Nanobody variants against a Paraburkholderia sugar ABC transporter ATPase

The target was a sugar ABC transporter ATPase from Paraburkholderia, possibly a single domain of it. Its binding site comprised one face of a helix and the neighbouring strands and loops.

Target sequence: MIYASSARSASSIANCLEGRLPRVHTSRDGNTTELSVGSRPDESYFVTLTPNGHGSVIRVTHGASASNDPPEEELRYAVARCTT

Starting nanobody (VHH): EVQLVESGGGLVQAGGSLRLFCAASGFKGELVAWAWLRQAPGKRREWVADIFFTGIIMYADSVKDRFTISRDNAKNTVSLQMNSLKPEDTAIYFCARIELTGGSTQWTAENVRTYWGQGTQVTVSS

Predicted structure:
């Protein structure tokens, strides 16, 4: 769905997104941080943060639900704010 | 008085490349982002890439590693380099300029205004 890169660390980006997106749950598995956006089982998005050098790669996928909360445009704005 | 004009579209064979350009004139609002979107016949308009005023760039997964968005703020232009083109990339490509409405500091759908160009046709033959 969305691919982005940032000079910010995964933890910095995750903390920022937790403050800007609704109903975020964060988990970590090795070097990968995953945030779900929206309440289970109707999560709208999954955000995956992977370290790349001193920064991070950000990938967003749609959840299994057709839910679009927040709208995709607003998700892109939050990601842009948190990756600057 | 404001205007966005796309150019650079055309017919190309699969595996080929094109570079799209978008020139802006008359805009006085605060820039949030430039975007490229595309619309294939009978389909909904699809987001392709953004470049934000901060320099942050985002791509749709379908074009990542094949397309490159870039900008020239001094010339008020944005471009889209499209490599390794596929028939599925056939569409009208639209440039968009996203500006913050006056008095707001938050980037939300309610607080931005999006301006669109007329579009430029890209056709990729197999």
């Amino acid at each position: 769905m969305i691919y982005a890169s940032s000079a910010r660390s995964a933890s910095s980006i995750a903390n920022c997104l937790e403050g800007r997106l609704p109903r975020v749950h964060t988990s970590r598995d090795g070097n990968t941080t995953e945030l779900s956006v929206g309440s289970r089982p109707d999560e709208s998005y999954f955000v995956t943060l992977t370290p790349n050098g001193h920064g991070s790669v950000i990938r967003v996928t749609h959840g299994a639900s057709a839910s679009n909360d927040p709208p995709e445009e607003e998700l892109r704005y939050a990601v842009a704010r948190c990756t600057t | 008085e404001v205007q966005l004009v796309e150019s650079g579209g055309g017919l190309v064979q699969a595996g080929g490349s094109l570079r799209l350009f978008c020139a802006a004139s008359g805009f006085k609002g605060e820039l949030v982002a430039w975007a490229w979107l595309r619309q294939a016949p009978g389909k909904r308009r699809e987001w392709v890439a953004d470049i934000f005023f901060t320099g942050i760039i985002m791509y749709a997964d379908s074009v990542k590693d094949r397309f490159t968005i870039s900008r020239d703020n001094a010339k008020n232009t944005v471009s889209l380099q499209m490599n390794s083109l596929k028939p599925e990339d056939t569409a009208i490509y639209f440039c968009a300029r996203i500006e913050l409405t006056g008095g707001s500091t938050q980037w939300t759908a309610e607080n931005v205004r999006t301006y669109w160009g007329q579009g430029t046709q890209v056709t990729v033959s197999s």

Numbering runs sequentially along each chain and follows no antibody scheme. At the start, the binder's CDR2 and CDR3 lay against the target helix around R76, Y77, A80 and R81, while CDR2 and the framework met the target strand M1 to A4. Every structure and binding outcome here was computed, not measured. Each design was made from the incumbent, the best design so far, and only improvements were carried forward.

1. V112->L seemed to hurt predicted binding. In CDR3, leucine rested against target Y77 as valine had, but binder A109 lost its backbone hydrogen bond to target E74. The longer side chain may have nudged the loop out of position without finding a new partner.

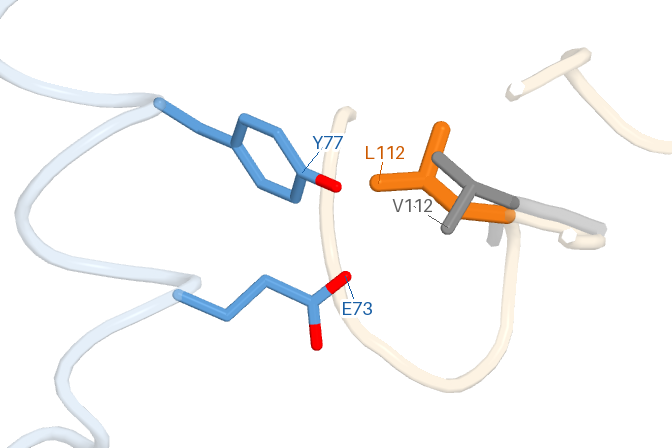
V112->L near target E73 and Y77, with the old side chain gray, the new one orange and target residues blue. Here and below, any dashes link polar atoms that lie close in one sampled model; the discussion ignores those that don't recur across predictions.

2. Scoring A109->I suggested better binding, and this design became the incumbent. Alanine in CDR3 had touched only target E74. Isoleucine kept that contact and the backbone hydrogen bond while also reaching target P71 and E73. Covering the proline ring and the glutamates' carbon stems probably outweighed the lost contact between binder W107 and target A80.

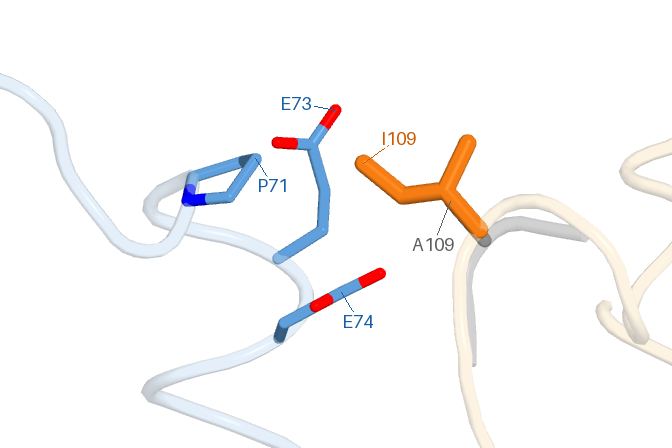
A109->I beside target P71, E73 and E74.

3. Relative to the incumbent, E110->N made the predicted interaction neither stronger nor weaker. Neither side chain at this CDR3 position engaged the target consistently, so the negative charge appeared dispensable. Binder W107 regained its contact with target A80, with no evident benefit.

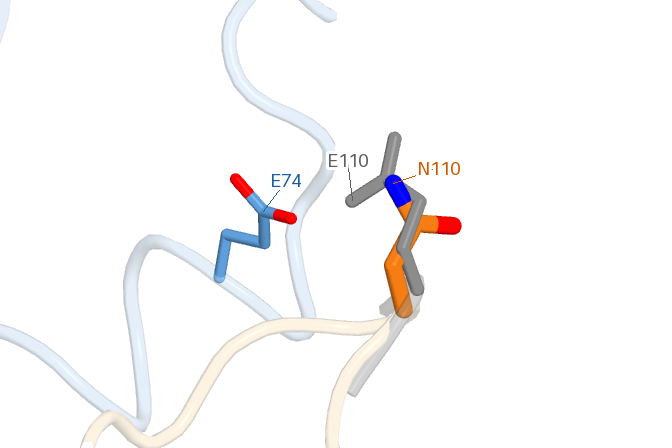
E110->N shown with target E74.

4. With Y59->L, modelled binding held steady. Both residues at this CDR2 position made a backbone-to-backbone hydrogen bond with target Y3. Such pairing with a strand uses no side-chain atoms, which probably explains why the aromatic ring could be spared.

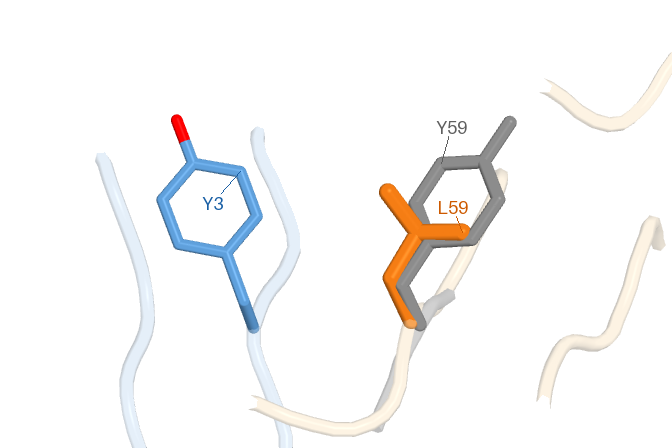
Y59->L next to target Y3.

5. W107->D appeared to hurt predicted binding severely. The CDR3 tryptophan had lain against target Y77 and R81. Aspartate still touched R81 and formed a salt bridge with it, but lost Y77, and the backbone hydrogen bond from binder T105 to target R81 disappeared. A charge pair was apparently a poor substitute for a broad ring spanning neighbouring turns of the helix.

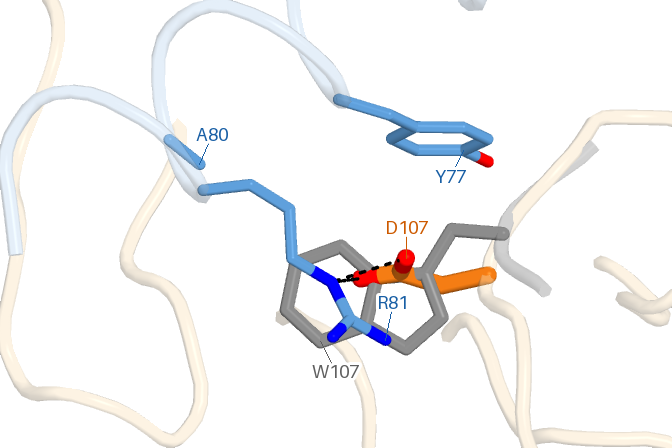
W107->D with target Y77, A80 and R81.

6. Evaluation of I57->M suggested essentially unchanged binding. Isoleucine and methionine both only grazed target Y3 and A4, so this CDR2 side chain probably contributed little. Binder D61 lost its backbone-to-backbone hydrogen bond with target M1 at no apparent cost.

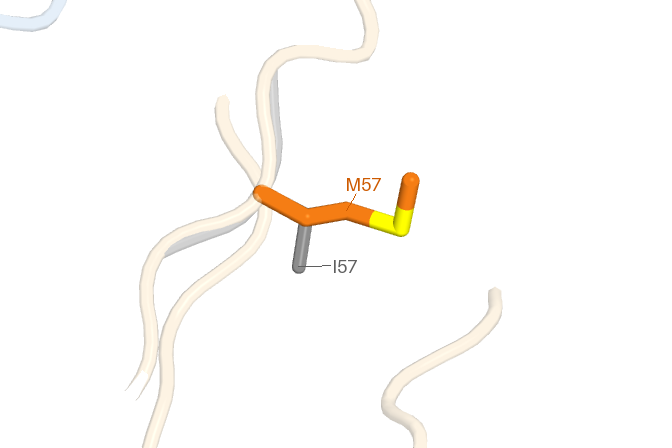
I57->M, with no target residue near enough to be drawn.

7. Compared with the incumbent, I56->Y made the computed interaction far weaker. Isoleucine in CDR2 had sat against target T83 and T84. Tyrosine also reached target A4 and A80, and hydrogen-bonded to T83 and the S5 backbone. However, binder W47 parted from target I2, binder F52 parted from target Y77, and binder T54 lost its hydrogen bond to target T84. The bulky ring may have gained its contacts by displacing its neighbours.

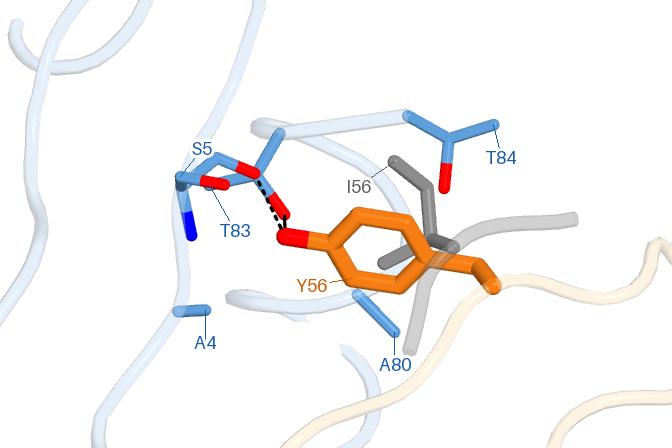
I56->Y among target A4, S5, A80, T83 and T84.

8. For T108->F, predicted binding stayed level with the incumbent. Threonine in CDR3 had skimmed target E74 and Y77, whereas phenylalanine leaned on target R81. Binder W107 and I109 gained contacts with target A80 and Y77, respectively. Against that, the salt bridge from binder D50 to target R76 was lost, as were backbone hydrogen bonds from binder D61 to target M1 and binder T105 to target R81. The gains and losses may have cancelled.

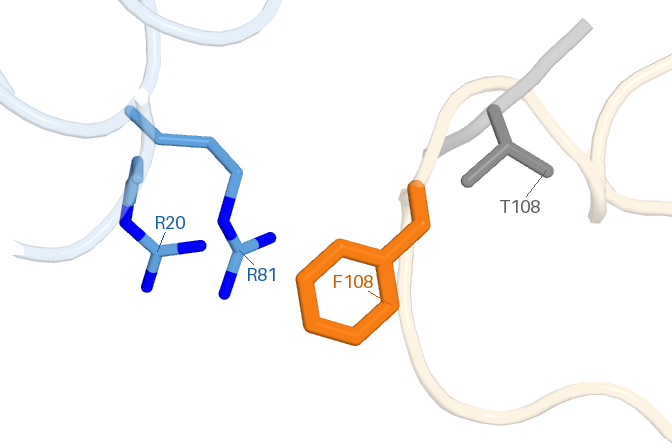
T108->F with target R20 and R81, the old binder superposed on the new pose.

9. V112->Y looked very damaging to predicted binding. Valine had rested on target Y77, but the tyrosine design could not be placed reliably on the target, so its contacts could not be interpreted. Crowding would fit the earlier leucine result, although it remained a guess.

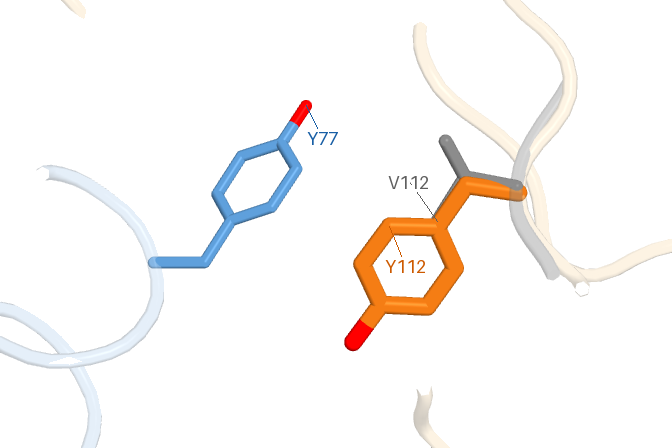
V112->Y shown with target Y77.

10. The calculation for F52->W pointed to poorer binding. Tryptophan kept this CDR2 position's contacts with target Y77 and A80 and added R76, while binder I56 reached target A80. Binder T105 settled against target R81 but switched its backbone hydrogen bond from that residue to target Y77. Binder W107 lost target R81, and binder T54 lost its hydrogen bond to target T84. The larger ring seemed to fit only by disturbing both loops.

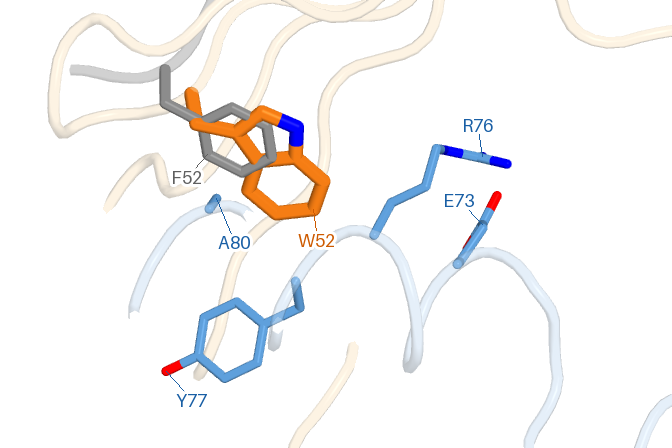
F52->W beside target E73, R76, Y77 and A80.

11. Against the incumbent, I109->P weakened the modelled interaction. Proline touched target E73, E74 and Y77, but gave up P71 and the backbone hydrogen bond to E74. Proline has no amide hydrogen to donate, which plausibly accounted for part of the decline. Binder M58 also lost target A80, and binder D61 lost a salt bridge with target R59.

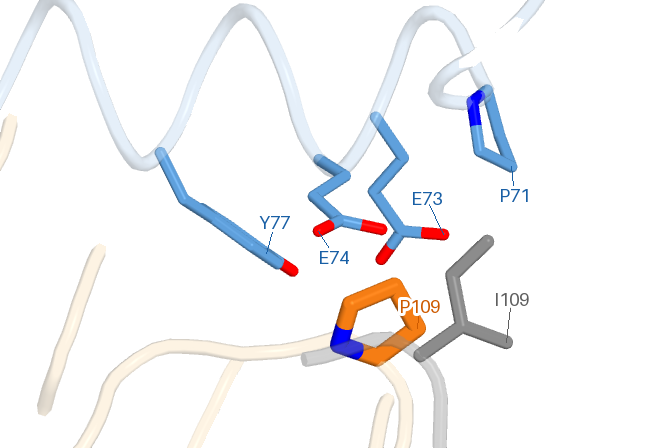
I109->P with target P71, E73, E74 and Y77.

12. With I56->V, predicted binding improved, and the replacement joined A109->I in the incumbent. Valine kept the contact with target T84 and exchanged target T83 for A80. Taken with the tyrosine result, this suggested that a compact, branched side chain sat most comfortably at this end of the helix.

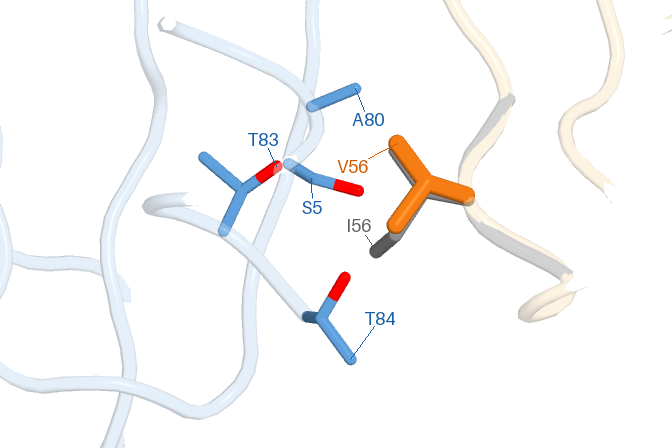
I56->V near target S5, A80, T83 and T84.

13. M58->L seemed to help computed binding and was added to the incumbent. Methionine in CDR2 had touched target I2, A4, R76, V79 and A80, between strand and helix, whereas leucine retained only R76. The contacts did not explain the gain, although a less flexible hydrophobic side chain may cost less to hold in place.

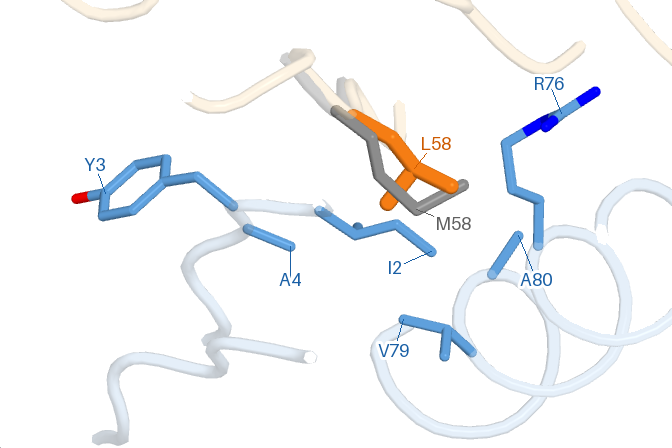
M58->L among target I2, Y3, A4, R76, V79 and A80.

14. Scoring T108->S suggested no real change in binding. Serine, like threonine, only brushed target E74 and Y77, and binder W107 picked up target A80. With both a smaller and a larger residue tolerated, the threonine appeared to have no essential role.

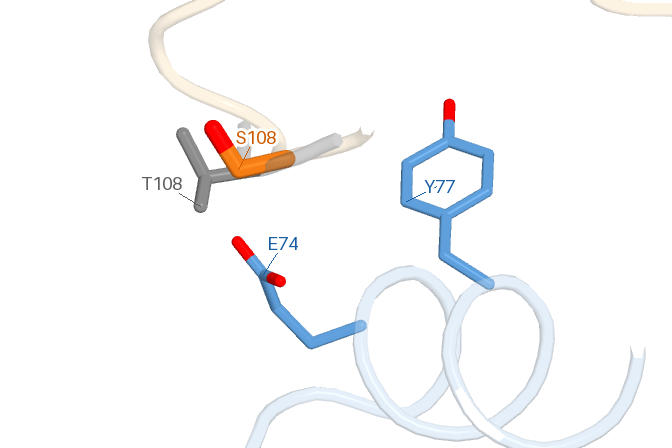
T108->S beside target E74 and Y77.

15. Relative to the incumbent, V112->P made the predicted interaction much weaker. Proline scarcely reached target Y77, where valine had made steady contact. Binder I109 lost target P71 and its backbone hydrogen bond to target E74, and binder T105 lost its bond to target R81. Proline's constrained backbone probably reshaped CDR3 well beyond the replacement itself.

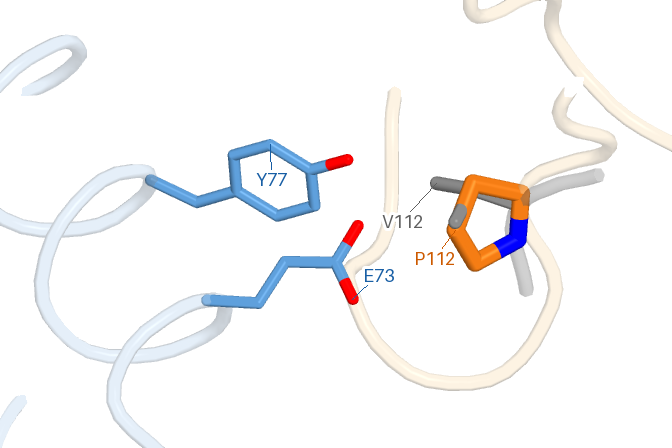
V112->P near target E73 and Y77.

16. With I109->N, modelled binding deteriorated sharply. Asparagine held no lasting contact, giving up isoleucine's hold on target P71, E73 and E74, and binder T105 and W107 both let go of target R81. New contacts from binder V32, F52 and L58 to target Y77, R76 and I2, respectively, did not compensate. A polar amide of similar size apparently could not seat the loop as a hydrocarbon side chain did.

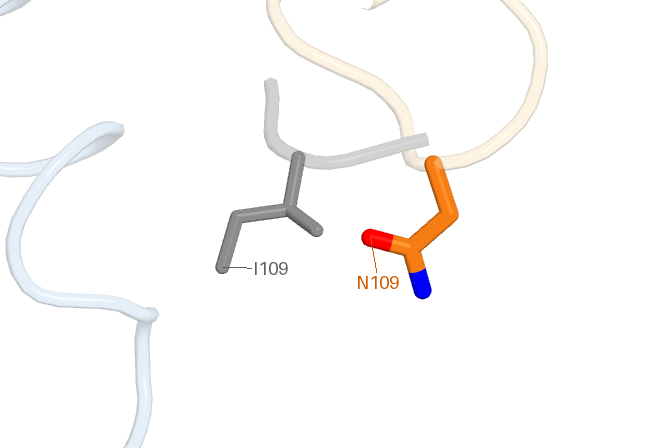
I109->N, with the old binder superposed on the new pose and no target residue near enough to be drawn.

17. A33->S appeared to hurt predicted binding. Neither residue at this CDR1 position made sustained contact with the target. Even so, binder D61 lost its salt bridge with target R59, and binder T105 and W107 lost target R81, while binder L58 gained target I2. The added hydroxyl may have acted indirectly by disturbing the binder's own packing.

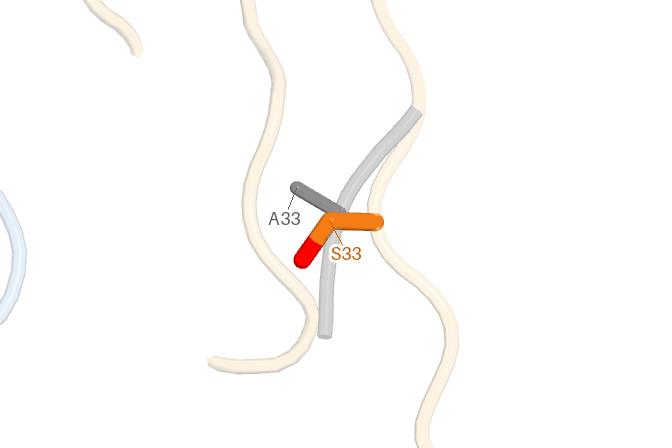
A33->S, with no target residue close enough to appear.

18. The calculation for Q106->E indicated about the same binding. Glutamine in CDR3 had only just reached target R81, whereas glutamate formed a salt bridge with target R20. The cost of drawing charged groups out of water may have offset their attraction.

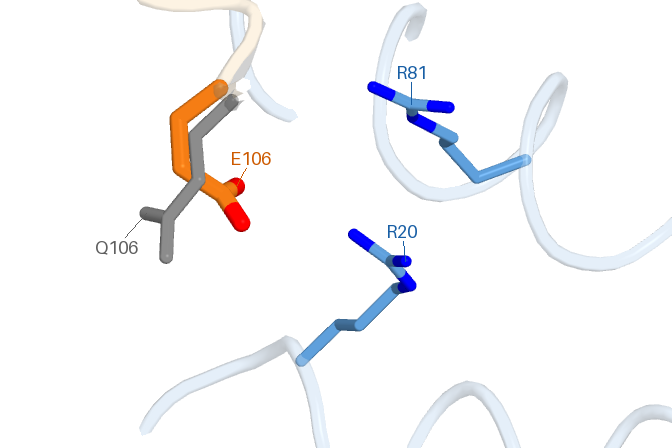
Q106->E with target R20 and R81.

19. Compared with the incumbent, T114->H left the predicted interaction about as strong. Histidine turned a glancing CDR3 contact with target E73 into a hydrogen bond. At the rim of the interface, that bond was perhaps worth little more than one to water.

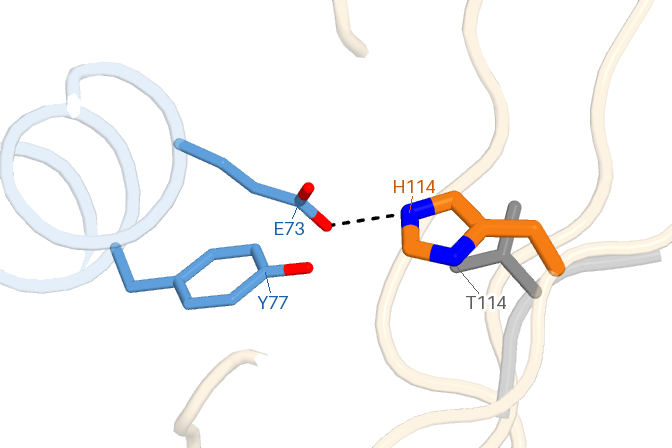
T114->H beside target E73 and Y77.

The best design overall was design 13, carrying I56->V/M58->L/A109->I. Its predicted binding was far better than that of the start, and its interface was modelled with confidence.

Final sequence: EVQLVESGGGLVQAGGSLRLFCAASGFKGELVAWAWLRQAPGKRREWVADIFFTGVILYADSVKDRFTISRDNAKNTVSLQMNSLKPEDTAIYFCARIELTGGSTQWTIENVRTYWGQGTQVTVSS

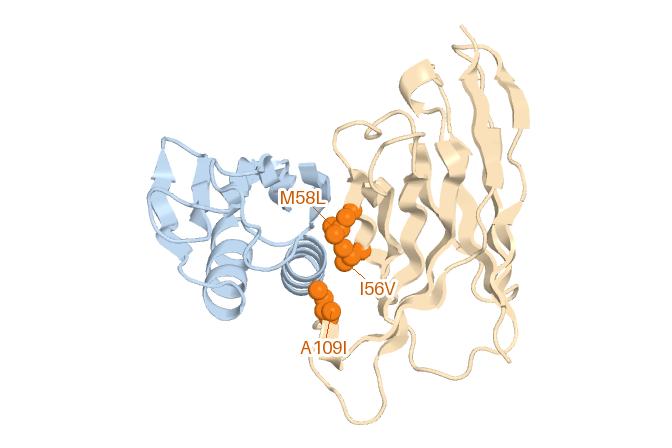
The whole final complex, with the target pale blue, the binder pale orange and the side chains that differ from the start as orange spheres.

The predictions favored closely fitted nonpolar side chains along the target helix. In the binder's CDR3, that meant isoleucine at 109 against target P71, E73 and E74, with its backbone free to hydrogen-bond. It also meant tryptophan at 107 across target Y77 and R81, and valine at 112 on target Y77. In CDR2, they favored phenylalanine at 52 on target Y77 and A80, valine at 56 on target A80 and T84, and leucine at 58 on target R76.

Around this core, the best model had binder W47 against target I2 and R76, salt bridges from binder D50 and D61 to target R76 and R59, and backbone hydrogen bonds from binder Y59 and T105 to target Y3 and R81, respectively. Of these binder residues, only Y59 was varied. Binder positions 57, 59, 106, 108, 110 and 114 tolerated the replacements tried, with no predicted gain even from a new salt bridge or hydrogen bond. The predictions argued against extra bulk at binder positions 52, 56 and 112, proline at 109 or 112, aspartate at 107, asparagine at 109 and serine at 33.